Student: Which surface does this minibinder cover on its target, a Sar1/Arf family small GTP-binding protein from Cyanidiaceae?

Target: MGACFGKPSEAGTSARDASSTRRRGSRGDGGGGGGGGGGGRTNAHRPGQRIELLLLGLDGAGATTILYRLKLQKFIITVPTLGSVEETIRWGSEEILFHDLGGTDKLRPLWPMYQDGIQGVIYVVDAADRRLVDANRRELRRFYRAAVKLHDAPLLIFATKQDLSDAMTSEELQRELGLEEIPCRCYHVAGCSAVTGEGIHEGIDWIVGEIRRGGSRAASTLRK

Starting binder: GPELPWAVAAYGVRSPEDADAVIAFLREEFKELVRRNGFSRREIFSLLRQLERLILEVERRGQ

The two are predicted to dock like this:
Amino acid sequence: MGACFGKPSEAGTSARDASSTRRRGSRGDGGGGGGGGGGGRTNAHRPGQRIELLLLGLDGAGATTILYRLKLQKFIITVPTLGSVEETIRWGSEEILFHDLGGTDKLRPLWPMYQDGIQGVIYVVDAADRRLVDANRRELRRFYRAAVKLHDAPLLIFATKQDLSDAMTSEELQRELGLEEIPCRCYHVAGCSAVTGEGIHEGIDWIVGEIRRGGSRAASTLRK
Amino acid sequence: GPELPWAVAAYGVRSPEDADAVIAFLREEFKELVRRNGFSRREIFSLLRQLERLILEVERRGQ
């Protein structure tokens, strides 16, 4: 399981008492608010519930290619699609619904409006194109300023094109994207290649693991 | 399900600047539409897909 870089641990909430039993009951009966406006709703994962992820990135970063590599288990050349698409993939005992959102500059401002019901964010970066580092940094910041319901969700960065010799390292991307300043629960940078498939499964394992840990922790009344 | 109350043909878009102004307007009006109504999550996603199509068509007309 990949480590959560740069995010403070989630320790430091209330400790043990008899109320731990109560927390399970009250969570189970009261939380199911209606649609997209409810301030009392959280994006916390519940066991047995489908995992829903946002798949984001600038045009040409490879988000859709990674998605269909996961879906089809082989490399294909994807044609840019208009708007968002949804794909469901089985991952061990989990069902994952990916929301692959459009990456053109006109559609990116819509990204935060998809935040309800989402348990994790995947941001795809072309690690070989240093010209786009500032744009990626700005788009991540803009997204997280508006997507406040995702501040307690894990963030996976897929750093693509690791087969190229001058691709940025995970440490470079962490610094250049300012990931320590992103208000997320935790983050991980996974180097990958949509061509070879290397690194993709490791990244998905990491984010699924973090989501399941968060769901298990939310069902417990014990937070430090 | 619910449908957006806007149609591209009514906007008279003829330049990239026209397109940008219309797109900014559509995004702000969409936020207000969702704020005023109690749409479910599924309904909001359906409306967002409609808005994406409108934005892309407006951009195309402004080229």

Tutor: Its two helices cover a largely hydrophobic patch formed by target L107, P109, L110, M113 and Y114, bordered by charged E52, E86, K106 and D116. The structures are computed, and every effect comes from comparing predicted interfaces, with nothing measured.

Student: Imagine a mutant with I23W and F45G. How does its affinity compare with this baseline?

Tutor: Predicted affinity is far lower, with no reliable binding arrangement. Binder I23, in helix 1, rests against target K106, and F45, in helix 2, against H99 and Y114. Tryptophan may crowd the first site, while glycine removes an aromatic contact and tends to destabilize helices.

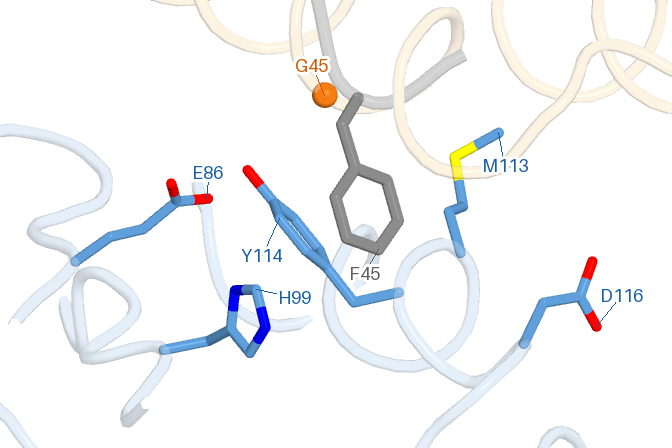
F45G near target H99 and Y114, with the old side chain gray, the new orange and target residues blue. Each close-up shows one of several predicted models, with close polar atoms joined by dashes; the text counts only contacts that most of the models share.

Student: Do A24R and R41Q damage the interface?

Tutor: Yes, binding likely suffers badly, and the placement becomes uncertain. Binder A24 has no stable target contact, but R41, in helix 2, forms a salt bridge with target E52, hydrogen-bonds to the D116 backbone and touches G117. Neutral glutamine cannot keep that bridge, though A24R may contribute too.

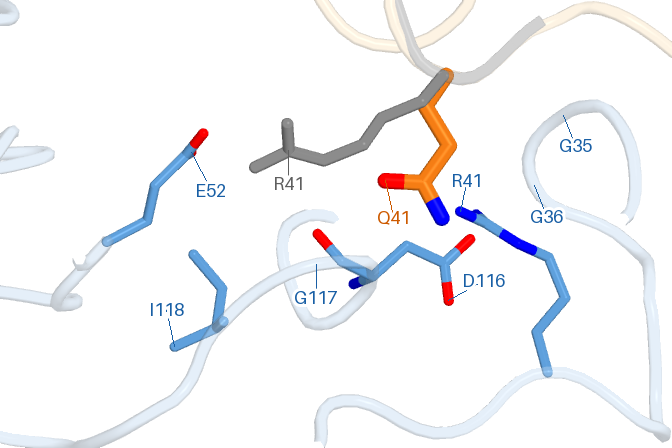
R41Q laid onto the baseline pose, near target E52, D116 and G117.

Student: R27I with L33F: good idea or bad?

Tutor: Good, as predicted affinity rises, so this becomes the baseline. In helix 1, I27 gives up arginine's hydrogen bond to the target K106 backbone but still lies against P109 and L110, nonpolar neighbours that plausibly suit it. Position 33 has no lasting target contact either way, and the credit cannot be divided.

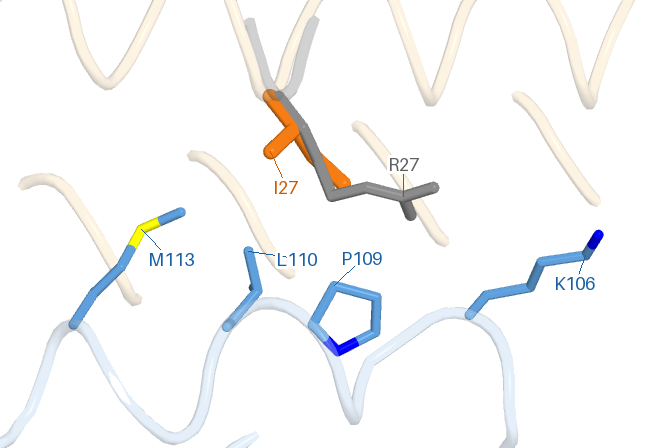
R27I beside target K106, P109 and L110.

Student: Tighter or looser after R41Q and L56F?

Tutor: Much looser, by prediction, with no dependable pose. The binder again gives up its bridge to target E52, and a rigid ring may fit poorly where L56, in helix 2, meets target L82 and L107.

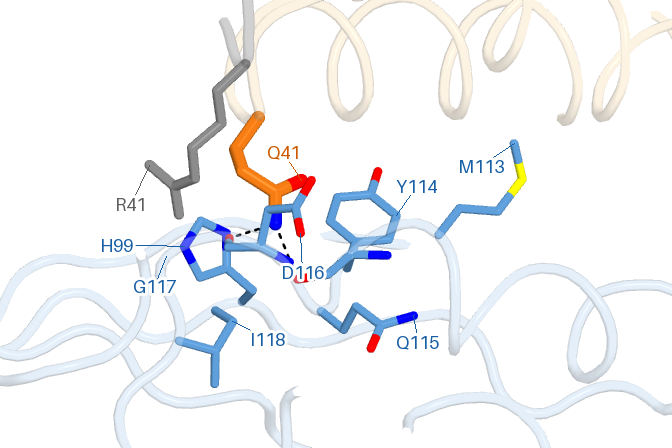
R41Q with target D116, G117 and I118.

Student: Do D20N and R41L weaken or strengthen the grip?

Tutor: They weaken the modelled grip greatly, leaving the pose unresolved. Binder D20, in helix 1, pairs with target K106, and binder R41 with target E52. Both replacements are uncharged, so losing salt bridges on opposite sides of the patch is a plausible cause.

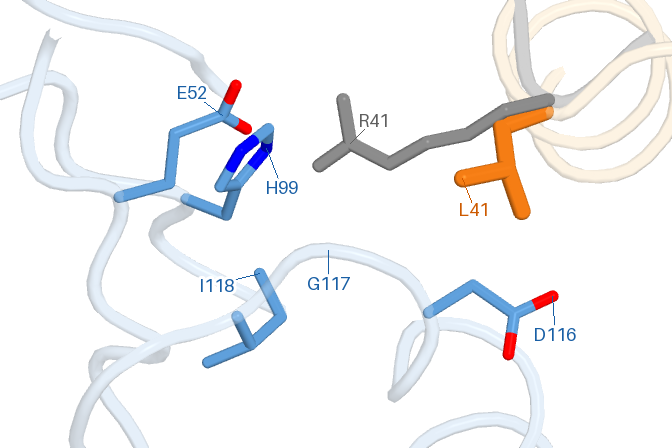
R41L overlaid on the baseline pose, near target E52 and D116.

Student: Does a mutant with F30Q and E52A bind more tightly than the baseline?

Tutor: No, predicted binding is far weaker, and no convincing complex emerges. Binder F30 covers target M113, a job that polar glutamine probably does less well. The binder's E52, in helix 2, hydrogen-bonds to target S84 and Y114 while touching G83, L107 and L110. Alanine cannot supply those side-chain bonds.

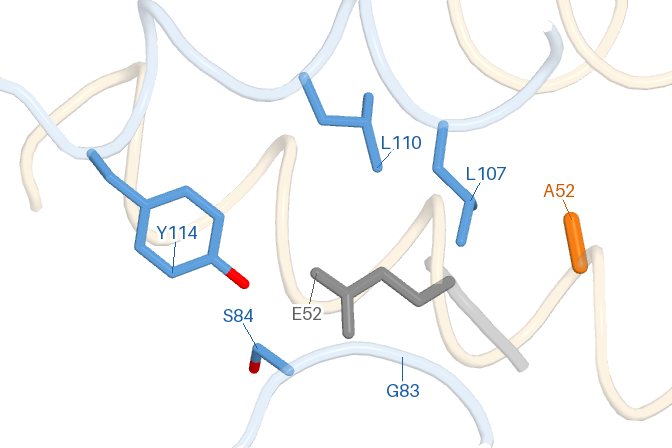
E52A overlaid on the baseline pose, near target S84, L107 and Y114.

Student: How does affinity compare with L56F and E59W?

Tutor: It is predicted to be lower. Binder F56 keeps target L82 but loses L107, as does neighbouring I55. W59 removes a negative charge near target D105 and leans on K106, but that apparently fails to offset the poorer hydrophobic packing.

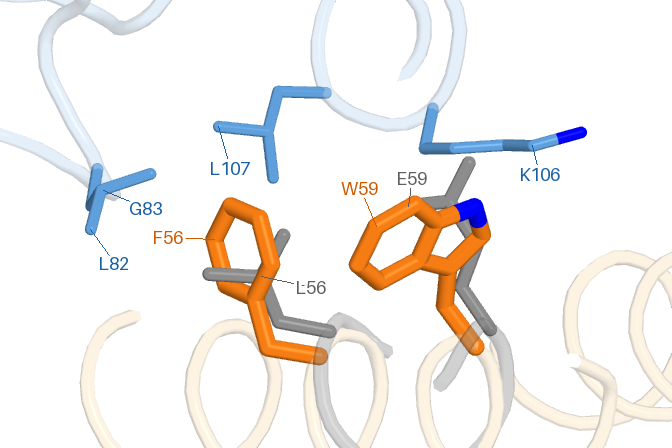
L56F and E59W with target L82, K106 and L107.

Student: Do K31R and R41Q harm the interface?

Tutor: Yes, binding likely suffers severely, with no trustworthy placement. Binder K31 lies against target M113, and arginine preserves its charge and long chain. That makes the lost bridge from binder R41 the likelier cause, though this is an inference.

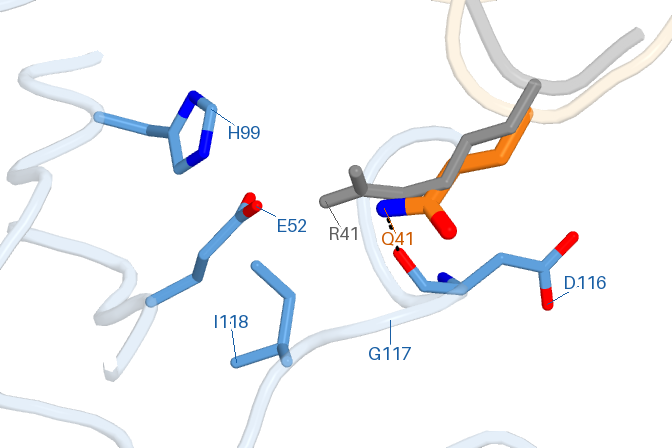
R41Q near target E52, H99 and D116.

Student: Are F30H and R41L a good idea?

Tutor: No, predicted binding drops sharply and the pose is uncertain. Histidine offers target M113 a smaller, more polar ring, while leucine can neither pair with target E52 nor hydrogen-bond to the D116 backbone through its side chain.

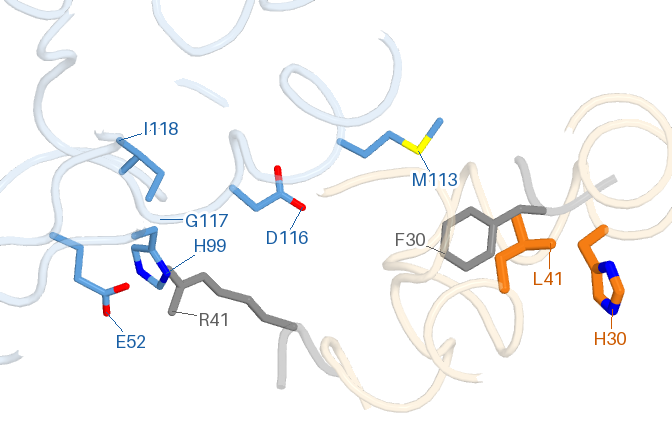
R41L and F30H laid onto the baseline pose, near target E52, M113 and D116.

Student: Tighter or looser with R41E and L51M?

Tutor: Far looser in the prediction. Binder E41 finds a salt bridge with the target's own R41, but loses target E52 and the D116 backbone bond, probably a poor trade in this acidic corner. M51 keeps leucine's contact with target L110. Elsewhere packing shifts: binder V34 reaches M113 and L48 reaches L110, while I27 loses L110 and binder E52 loses L107.

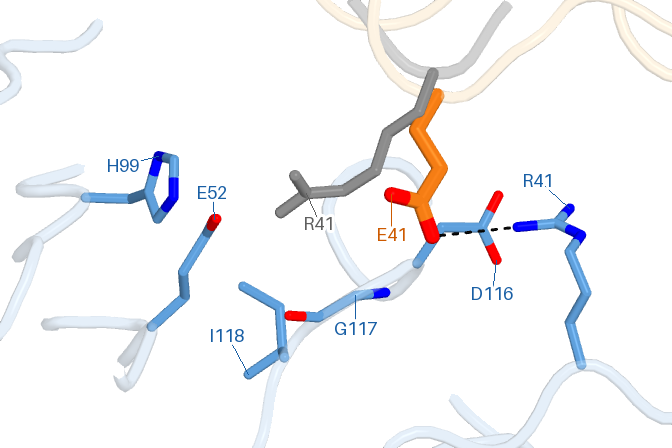
R41E among target R41, E52 and D116.

Student: What do I44K and E59D do to the grip?

Tutor: They strengthen the predicted grip, and both join the baseline. Binder I44, in helix 2, has no consistent target contact, whereas K44 lies along M113, hydrogen-bonds to its backbone and forms a salt bridge with D116. The shorter D59 touches target K106 and no longer sits close to like-charged D105. Either change could account for the gain, which comes despite binder I23 losing K106.

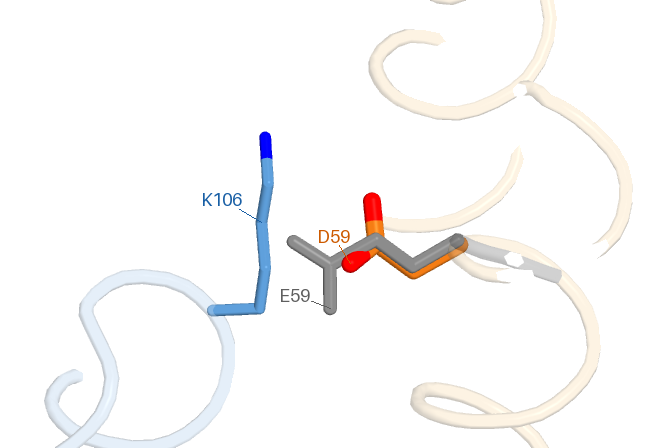
E59D beside target K106.

Student: Does a W6F and R36N mutant bind more tightly?

Tutor: No, computed binding is weaker. Neither binder position, 6 in a loop or 36 in helix 1, holds a target contact before or after. Binder I27 loses target P109 and binder E52 gains L110, but the contacts offer no clear explanation.

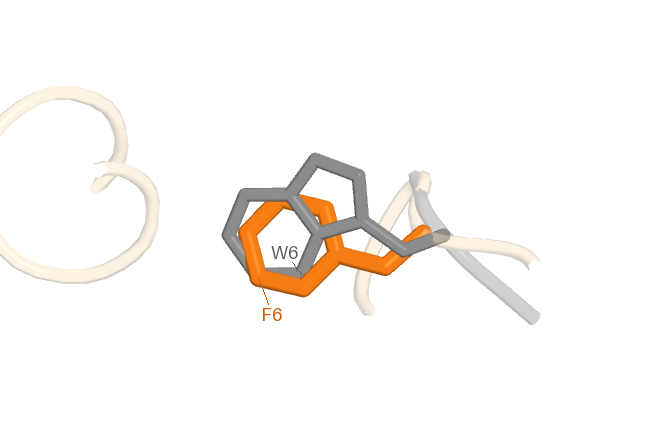
W6F, with no target residue close enough to draw.

Student: Imagine A7D with V34I. How does affinity compare?

Tutor: Predicted affinity is higher, and both are carried forward. Neither binder position, 7 in the loop or 34 in helix 1, makes a stable target contact before or after. Binder I23 regains target K106, so the effect may be indirect, but its cause is unclear.

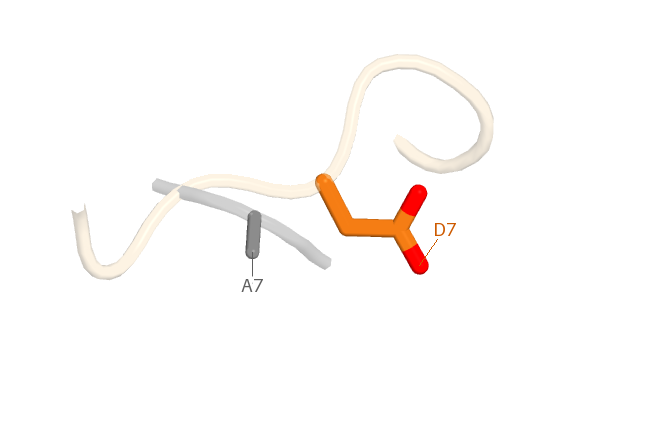
A7D, with no target residue near enough to show.

Student: On this baseline, do K31R and R41Q damage the interface?

Tutor: No, binding likely holds about level, and the baseline stays. Binder R31 keeps target M113, while Q41 hydrogen-bonds to target E52 and the D116 backbone. Binder R42 also comes near like-charged target R50. The same pair fares very badly on the earlier baseline, so context matters. Perhaps K44's bridge to D116 now makes the charge at 41 dispensable, although other positions also differ.

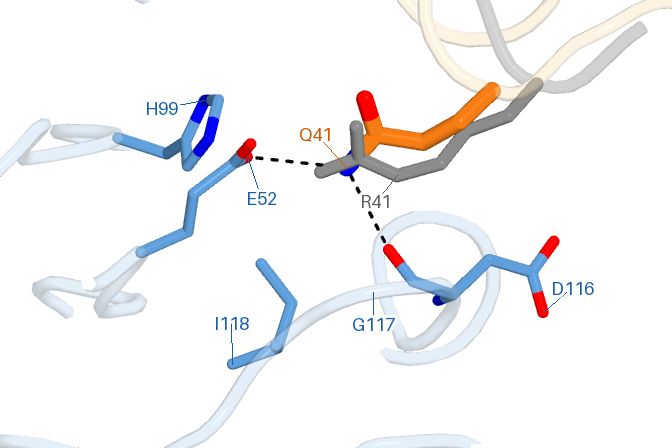
R41Q beside target E52, D116 and G117.

Student: R41K with D59R: good or bad for binding?

Tutor: Bad, with a large predicted drop. Binder K41 keeps the bridge to target E52 but loses G117 and the D116 backbone bond, which even glutamine can retain. R59 only grazes target T104 and K106, and its positive charge may be unwelcome beside that lysine.

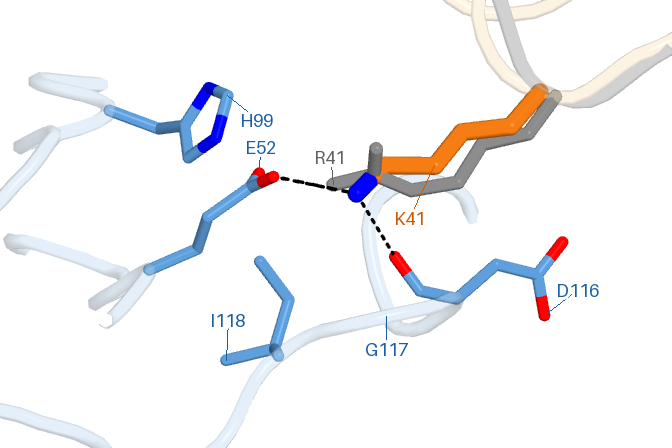
R41K near target E52, D116 and G117.

Student: Tighter or looser after I27K and L56T?

Tutor: Much looser, as modelled. Binder K27 restores the hydrogen bond to the target K106 backbone and keeps L110, but loses P109. Small, polar T56 scarcely reaches target L82 and L107, and binder I55 loses K106. Thinner hydrophobic coverage from both helices probably outweighs the recovered bond.

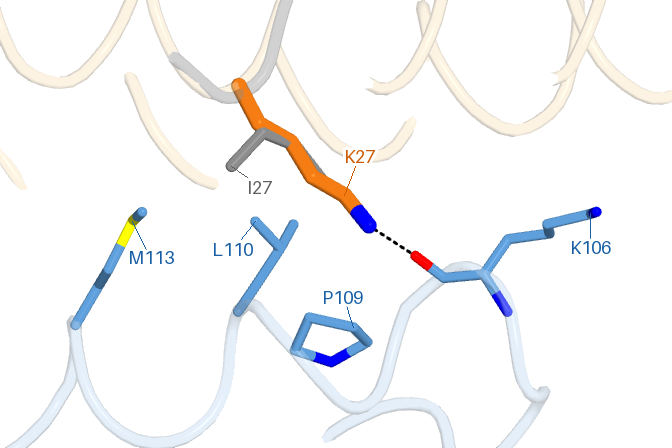
I27K with target K106, P109 and L110.

Student: Which design is best overall?

Tutor: The one combining A7D, R27I, L33F, V34I, I44K and E59D. It is predicted to bind far better than the start, with a confidently modelled interface.

Best design: GPELPWDVAAYGVRSPEDADAVIAFLIEEFKEFIRRNGFSRREKFSLLRQLERLILEVDRRGQ

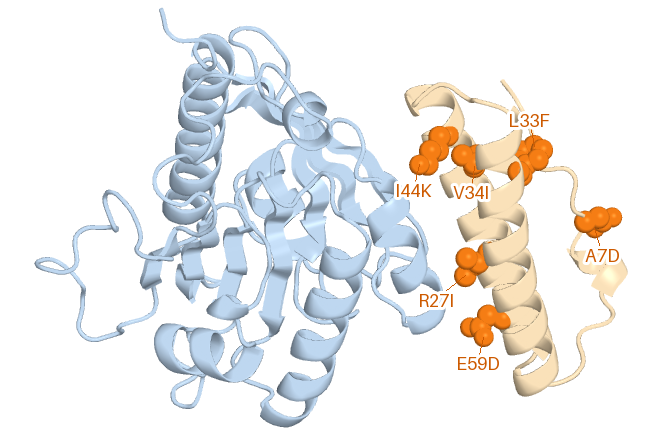
The whole final complex, with the target pale blue, the binder pale orange and side chains that differ from the start as orange spheres.

Student: So what does this target want from a binder?

Tutor: The predictions favor a hydrophobic centre with matched polar edges, though paired mutations leave individual roles inferred. Binder I27, L51 and I55 cover target L110, while F30, F45 and L48 cover M113 and Y114. At 56, leucine spans target L82 and L107, and mutants with phenylalanine or threonine fare worse.

Binder E52 supplies hydrogen bonds to target S84 and Y114. Around the rim, the favored design places D20 and D59 by target K106, K44 by D116 and R49 by E86. Position 41 appears to need a polar side chain reaching both target E52 and the D116 backbone: arginine, or glutamine on the later baseline.

The predictions argue against leucine or glutamate at 41, a positive charge at 59, and small or polar replacements for the hydrophobic residues that cover the central patch.